Student: What is the target, and where does the binder sit on it?

Tutor: The target is TusC, a sulfurtransferase complex subunit from Oceanospirillaceae. The site combines the edge of its C-terminal strand with the face of a neighbouring helix. All structures and outcomes here are computed rather than measured, so real binding may differ.

Student: The target sequence is: MNAQRSVLVLNQSAPYGSASARESLDVVLTCSIFDMPVSLLFAGDGVYQLTKEQNGSAVGQKTLEAMLSALPMYDVDSIYVTRNDLINSGLQESDLALPVQVIENDRLPELIKQHSTVLTF

The starting minibinder, 70 residues long, is: MYHLAFDVTFIDKEGRDRVVSALVPFPSENMTPDEAAEEAKDFLHMLFTVALPKYLTSPVDFRLLELTES

This is the structural model for those sequences.
């Protein structure tokens, strides 16, 4: 038995065009079900996965928002977005569908080192 | 400490080739590089097989891209 595994899931893909965002969230939920520490970091185009549904016609976006809203019920509260990517996307924290921790980019190496596995979607 | 980098590959329900990158640091005491790679692959296989069956049309495959020791 090796050391306890902890998983950082990094989302860099926009919510459109594939199931990548939903795939990553099912991985996060699976980690939680197995009692593995898990953190979720949104960067690049991945920050758009965090936006509130702004019209009712985007079926995939509603599913993603529902999955994101369920994370606290699974004790997943280590949810981060990078400062630079939030700014570059033109989003404010108030635009986001759930509370997140805004992490400064110079602290990313420390976050990454705290996890035994990093998965990038 | 070994640092292992994998590509985890599969074909999704839309027929697209997908790649997820995995970085797995691994203690090197009393373990060969081949043993560490196999342990890391077994972990990733279990995780993706449990988490993603509804998104896949192919088995998940793992390609070790790099193993370094620090």
């Amino acid at each position: 038995m090796n050391a306890q595994r902890s998983v950082l899931v990094l989302n860099q893909s926009a919510p459109y065009g594939s199931a990548s965002a939903r795939e990553s969230l099912d991985v996060v939920l699976t980690c939680s079900i197995f009692d593995m520490p898990v953190s979720l970091l949104f960067a690049g185009d991945g920050v758009y996965q965090l936006t509130k549904e702004q019209n009712g016609s985007a079926v995939g976006q509603k599913t993603l928002e529902a999955m994101l809203s369920a994370l606290p019920m699974y004790d997943v509260d280590s949810i981060y977005v990078t400062r630079n990517d939030l700014i570059n996307s033109g989003l404010q924290e108030s635009d986001l569908a759930l509370p997140v921790q805004v992490i400064e980019n110079d602290r990313l190496p420390e976050l990454i080192k705290q996890h035994s596995t990093v998965l990038t979607f | 400490m070994y640092h292992l980098a994998f590509d985890v590959t599969f074909i999704d329900k839309e027929g697209r080739d997908r790649v997820v990158s995995a970085l797995v640091p691994f203690p090197s005491e009393n373990m060969t590089p081949d043993e560490a790679a196999e342990e890391a692959k077994d972990f990733l296989h279990m995780l993706f097989t449990v988490a993603l069956p509804k998104y896949l049309t192919s088995p998940v495959d793992f390609r070790l891209l790099e193993l370094t020791e620090s």

How do they fit together?

Tutor: The binder's second strand pairs with the target's strand, with backbone hydrogen bonds from binder S21 and L23 to target T120 and V118. The binder's helix covers a largely nonpolar patch that includes target V27, T30, C31 and F34, and reaches the charged R22, E23 and D26 beside it. Each round is compared with the parent sequence, meaning the best design so far.

Student: What does A51F do in the binder's helix?

Tutor: It is expected to reduce affinity sharply. A51 rests its methyl group against target V27 and T30, and a phenyl ring probably cannot fit there. The variant has no reliable predicted pose, so crowding is only an inference. The parent sequence keeps alanine.

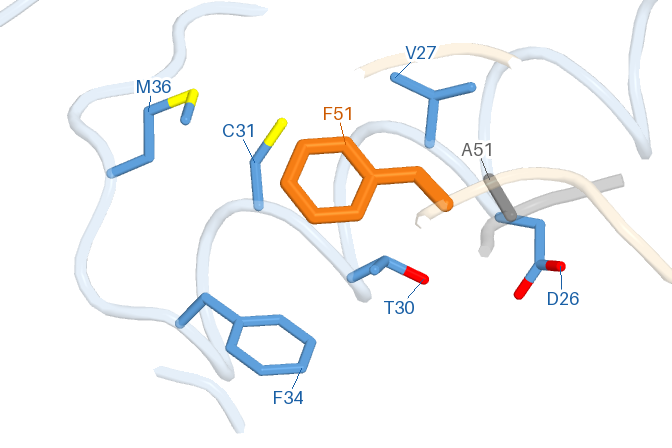
Binder mutation A51F, with the old side chain in gray, the new one in orange, and target D26, V27, T30, C31, F34 and M36 in blue. In every panel, a dashed line is a polar contact in that particular model; the text counts only contacts that most of the models share.

Student: And A51G, at the same position?

Tutor: That variant is less likely to bind, by the model, and is set aside. Glycine only grazes target D26, V27 and T30, and binder D12 ends up near the like charge of target E23. Removing the methyl group probably costs useful packing, and glycine also tends to weaken helices.

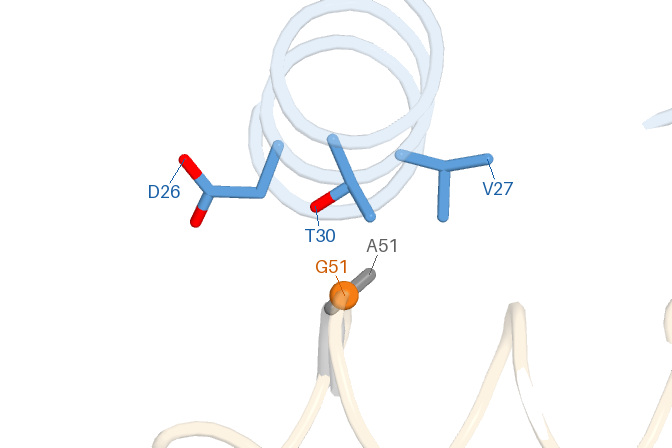
A51G on the binder, with target D26, V27 and T30.

Student: What about F10W in the first strand?

Tutor: It is predicted to stabilize the complex, and it joins the parent sequence. Both rings lie against target E23, while binder L52 loses contact with target V27. The larger indole may cover the glutamate side chain more fully, but the contacts do not establish a reason.

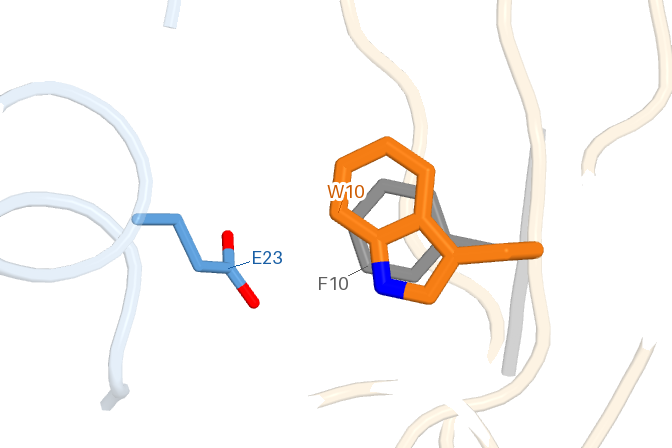
F10W on the binder, with target E23.

Student: How does V20Y fare in the second strand?

Tutor: It is predicted to destabilize the complex greatly, so valine stays. V20 packs against target F121. Tyrosine keeps that contact, reaches target S20 and E23, and hydrogen bonds to E23, while binder L52 regains target V27. These added contacts do not explain the loss. Perhaps a compact, branched residue suits the paired strand better than a bulky ring.

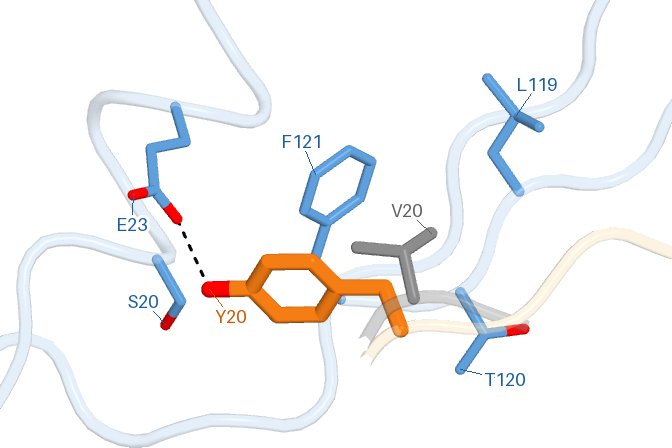
V20Y on the binder, with target S20, E23, L119, T120 and F121.

Student: What happens with F48W+A51K, both in the helix?

Tutor: By the model, this variant is far less likely to bind, and neither mutation is kept. W48 touches target L119 and F121 as phenylalanine does. K51, however, meets target L29, T30 and I33, where alanine meets V27 and T30. Binder L47 loses target T30 and C31, and binder L52 trades target E23 for D26, suggesting a displaced helix. The long lysine is the likelier cause given A51F, though this round does not separate the two mutations.

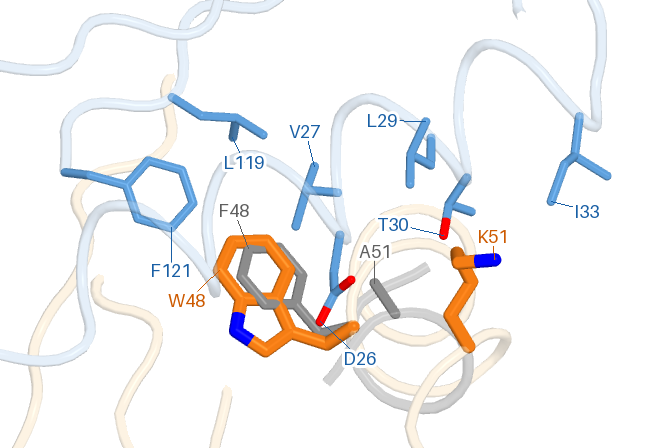
F48W+A51K, with the old binder overlaid on the new pose beside target D26, V27, L29, T30, I33, L119 and F121.

Student: What does P25D do in the second strand?

Tutor: It is expected to enhance affinity substantially and is carried forward. Proline simply leans on target S116, whereas D25 forms a backbone hydrogen bond with it, extending the strand pairing. Proline has no amide hydrogen to donate, so the gain plausibly owes more to removing proline than to adding a negative charge.

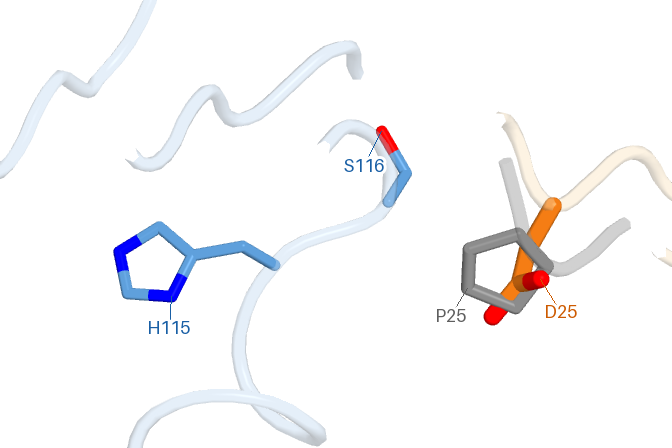
P25D on the binder, with target H115 and S116.

Student: And E38R in the helix?

Tutor: Predicted affinity is essentially unchanged, and the parent sequence keeps E38. Neither side chain makes a lasting contact with the target, which is probably why even a charge reversal matters so little.

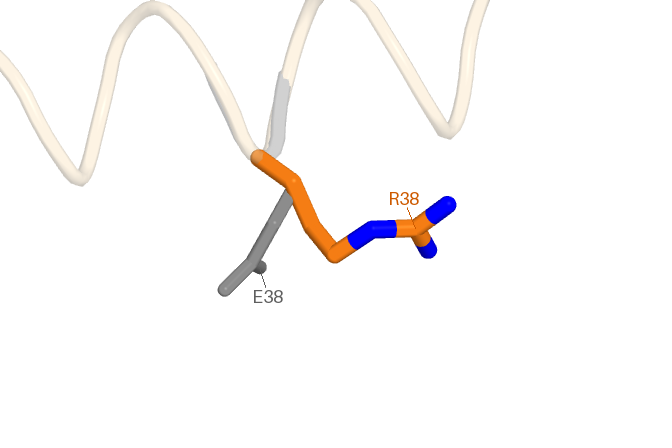
E38R on the binder, with no target residue near enough to show.

Student: What comes of F26E+F62V, in the second and third strands?

Tutor: Together they are predicted to stabilize the complex, and both enter the parent sequence. F26 lies against target R5, and E26 replaces that contact with a salt bridge. Position 62 has no consistent target contact with either side chain. The charge pair is an appealing explanation, but neither mutation appears alone, so the credit stays with the pair.

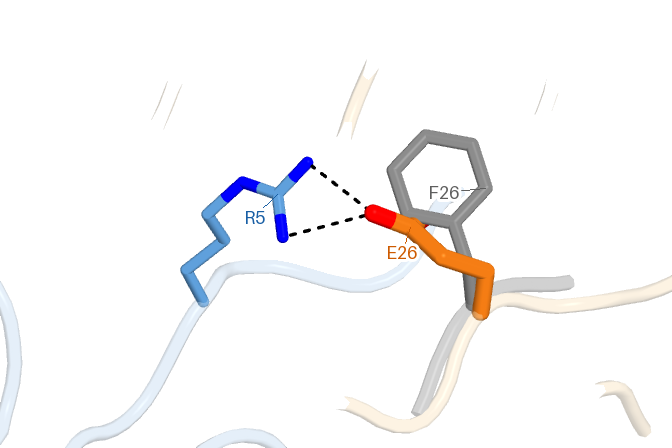
F26E on the binder, with target R5.

Student: How about F48N in the helix?

Tutor: The variant is about as likely to bind as the parent sequence, by the model, and is not adopted. F48 packs against target L119 and F121, while asparagine only brushes target V27. Binder R16 also loses its hydrogen bond to the backbone of target G17. The contacts do not explain why these losses cost so little.

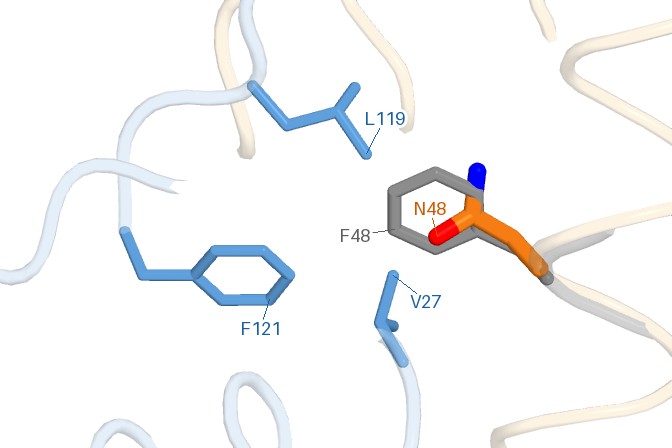
F48N on the binder, with target V27, L119 and F121.

Student: What about L23D+Y55M, one in the second strand and one in the helix?

Tutor: Little change in affinity is expected, so the parent sequence stands. D23 keeps the backbone bond to target V118. Y55 lies across target A19, R22, E23 and D26, hydrogen bonding to D26 and the R22 backbone, whereas methionine finds no stable contact.

Binder R16 also loses target G17, binder V20 loses target L119, and binder K54 loses its salt bridge to target D26. Binder F48 gains target V27, but that hardly accounts for such tolerance.

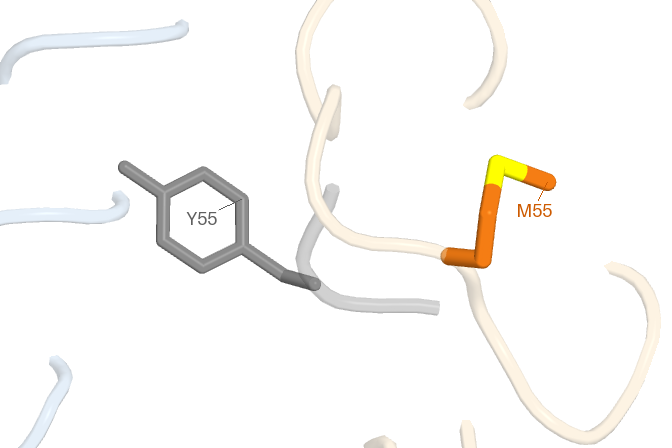
Y55M, with the old binder overlaid on the new pose and no target residue near enough to show.

Student: And F48N+Y55R?

Tutor: This pair is expected to reduce affinity and is dropped. N48 again gives up target L119 and F121 for a glancing contact with V27. R55 touches target R22 and E23 and forms a salt bridge with D26, but it brings a positive charge close to R22. Binder R16 and K54 lose their bonds to target G17 and D26.

Those two bonds also vanish harmlessly in the previous round, and F48N alone is neutral. That points to the arginine, alone or combined with N48, perhaps through repulsion from target R22.

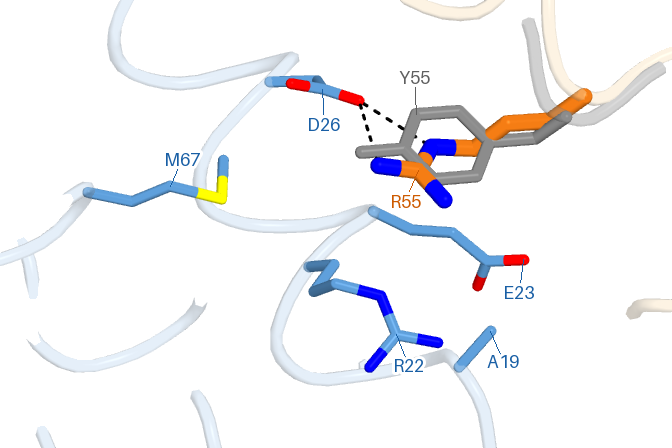
Y55R on the binder, with target A19, R22, E23, D26 and M67.

Student: What does D34E do in the helix?

Tutor: The predicted stability of the complex stays about level, and D34 remains. The mutation lengthens an acidic side chain that has no persistent target contact in either form.

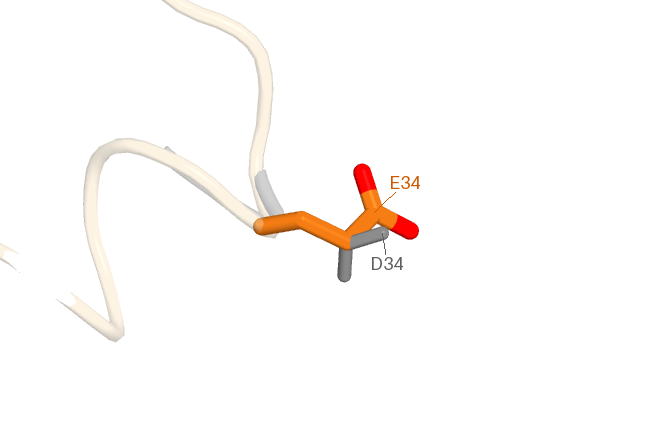
D34E on the binder, with no target residue close enough to draw.

Student: How does L23A fare?

Tutor: It is expected to leave affinity much as it is, so leucine stays. Alanine makes the same backbone hydrogen bond with target V118, an interaction that needs no large side chain.

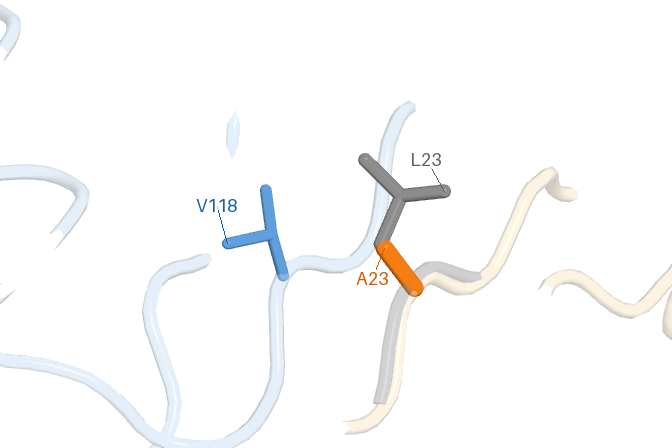
L23A on the binder, with target V118.

Student: And V24E, its neighbour along the strand?

Tutor: By the model, binding is neither more nor less likely, and the mutation is not kept. Valine only skims target R5, S116 and T117. Glutamate forms a salt bridge with R5 and both packs against and hydrogen bonds to T117. The cost of stripping water from the charge may cancel the gain, and R5 already has binder E26 as a partner.

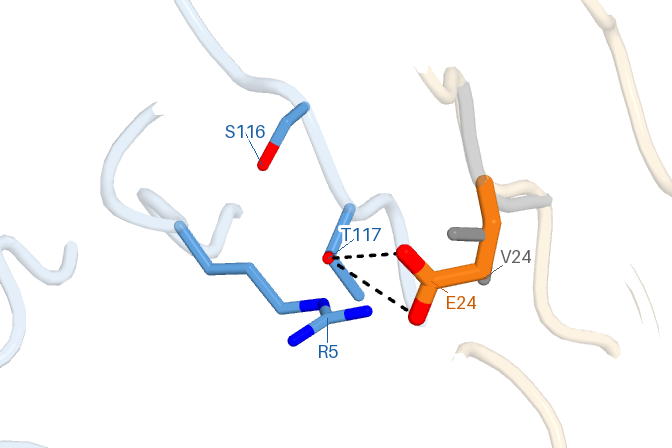
V24E on the binder, with target R5, S116 and T117.

Student: What happens with K41R+K54R in the helix?

Tutor: The complex is predicted to be about equally stable, so both lysines remain. Position 41 holds no steady contact with the target either way, and R54 forms a salt bridge to target D26 just as K54 does. Either positive residue seems to serve.

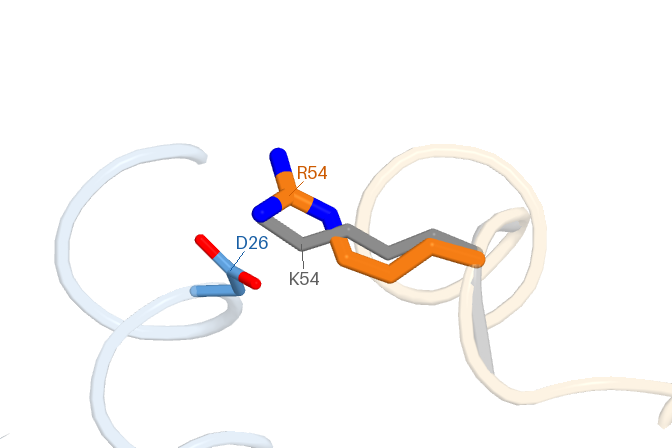
K54R on the binder, with target D26.

Student: What about L23H?

Tutor: No appreciable shift in affinity is expected, and the parent sequence is unchanged. Histidine keeps the backbone bond to target V118, as leucine, aspartate and alanine do. This position apparently contributes through its main chain.

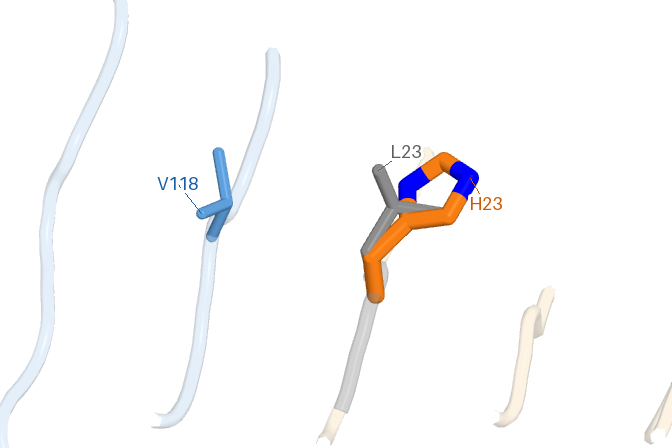
L23H on the binder, with target V118.

Student: Which design comes out best overall?

Tutor: The one carrying F10W+P25D+F26E+F62V. By the model, it is far more likely to bind than the starting design, and its interface is predicted with confidence. Its sequence is: MYHLAFDVTWIDKEGRDRVVSALVDEPSENMTPDEAAEEAKDFLHMLFTVALPKYLTSPVDVRLLELTES

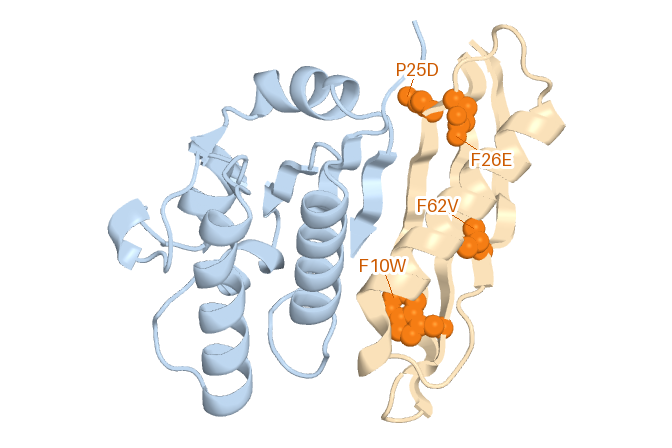
The whole final complex, with the target in pale blue, the binder in pale orange and the side chains that differ from the start as orange spheres.

Student: So what does this target want from a binder?

Tutor: The predictions favor an extended strand pairing, from binder positions 21, 23 and 25 to target T120, V118 and S116. Position 23 accepts varied side chains, position 25 does much better with aspartate than proline, and position 20 prefers compact valine to tyrosine. Around that strand, they favor tryptophan at 10 against target E23, and glutamate at 26 beside target R5, though the evidence for E26 comes only together with V62.

On the binder's helix, the predictions favor alanine at 51, facing target V27 and T30. Nonpolar F43, M46, L47 and V50 cover the surrounding surface, although their individual worth is untested. Binder F48 and Y55 appear more replaceable than their contacts suggest, and the mutations at 34, 38 and 41 change little.

The things to avoid are glycine or bulk at 51, tyrosine at 20, proline at 25, and probably a positive charge at 55 next to target R22.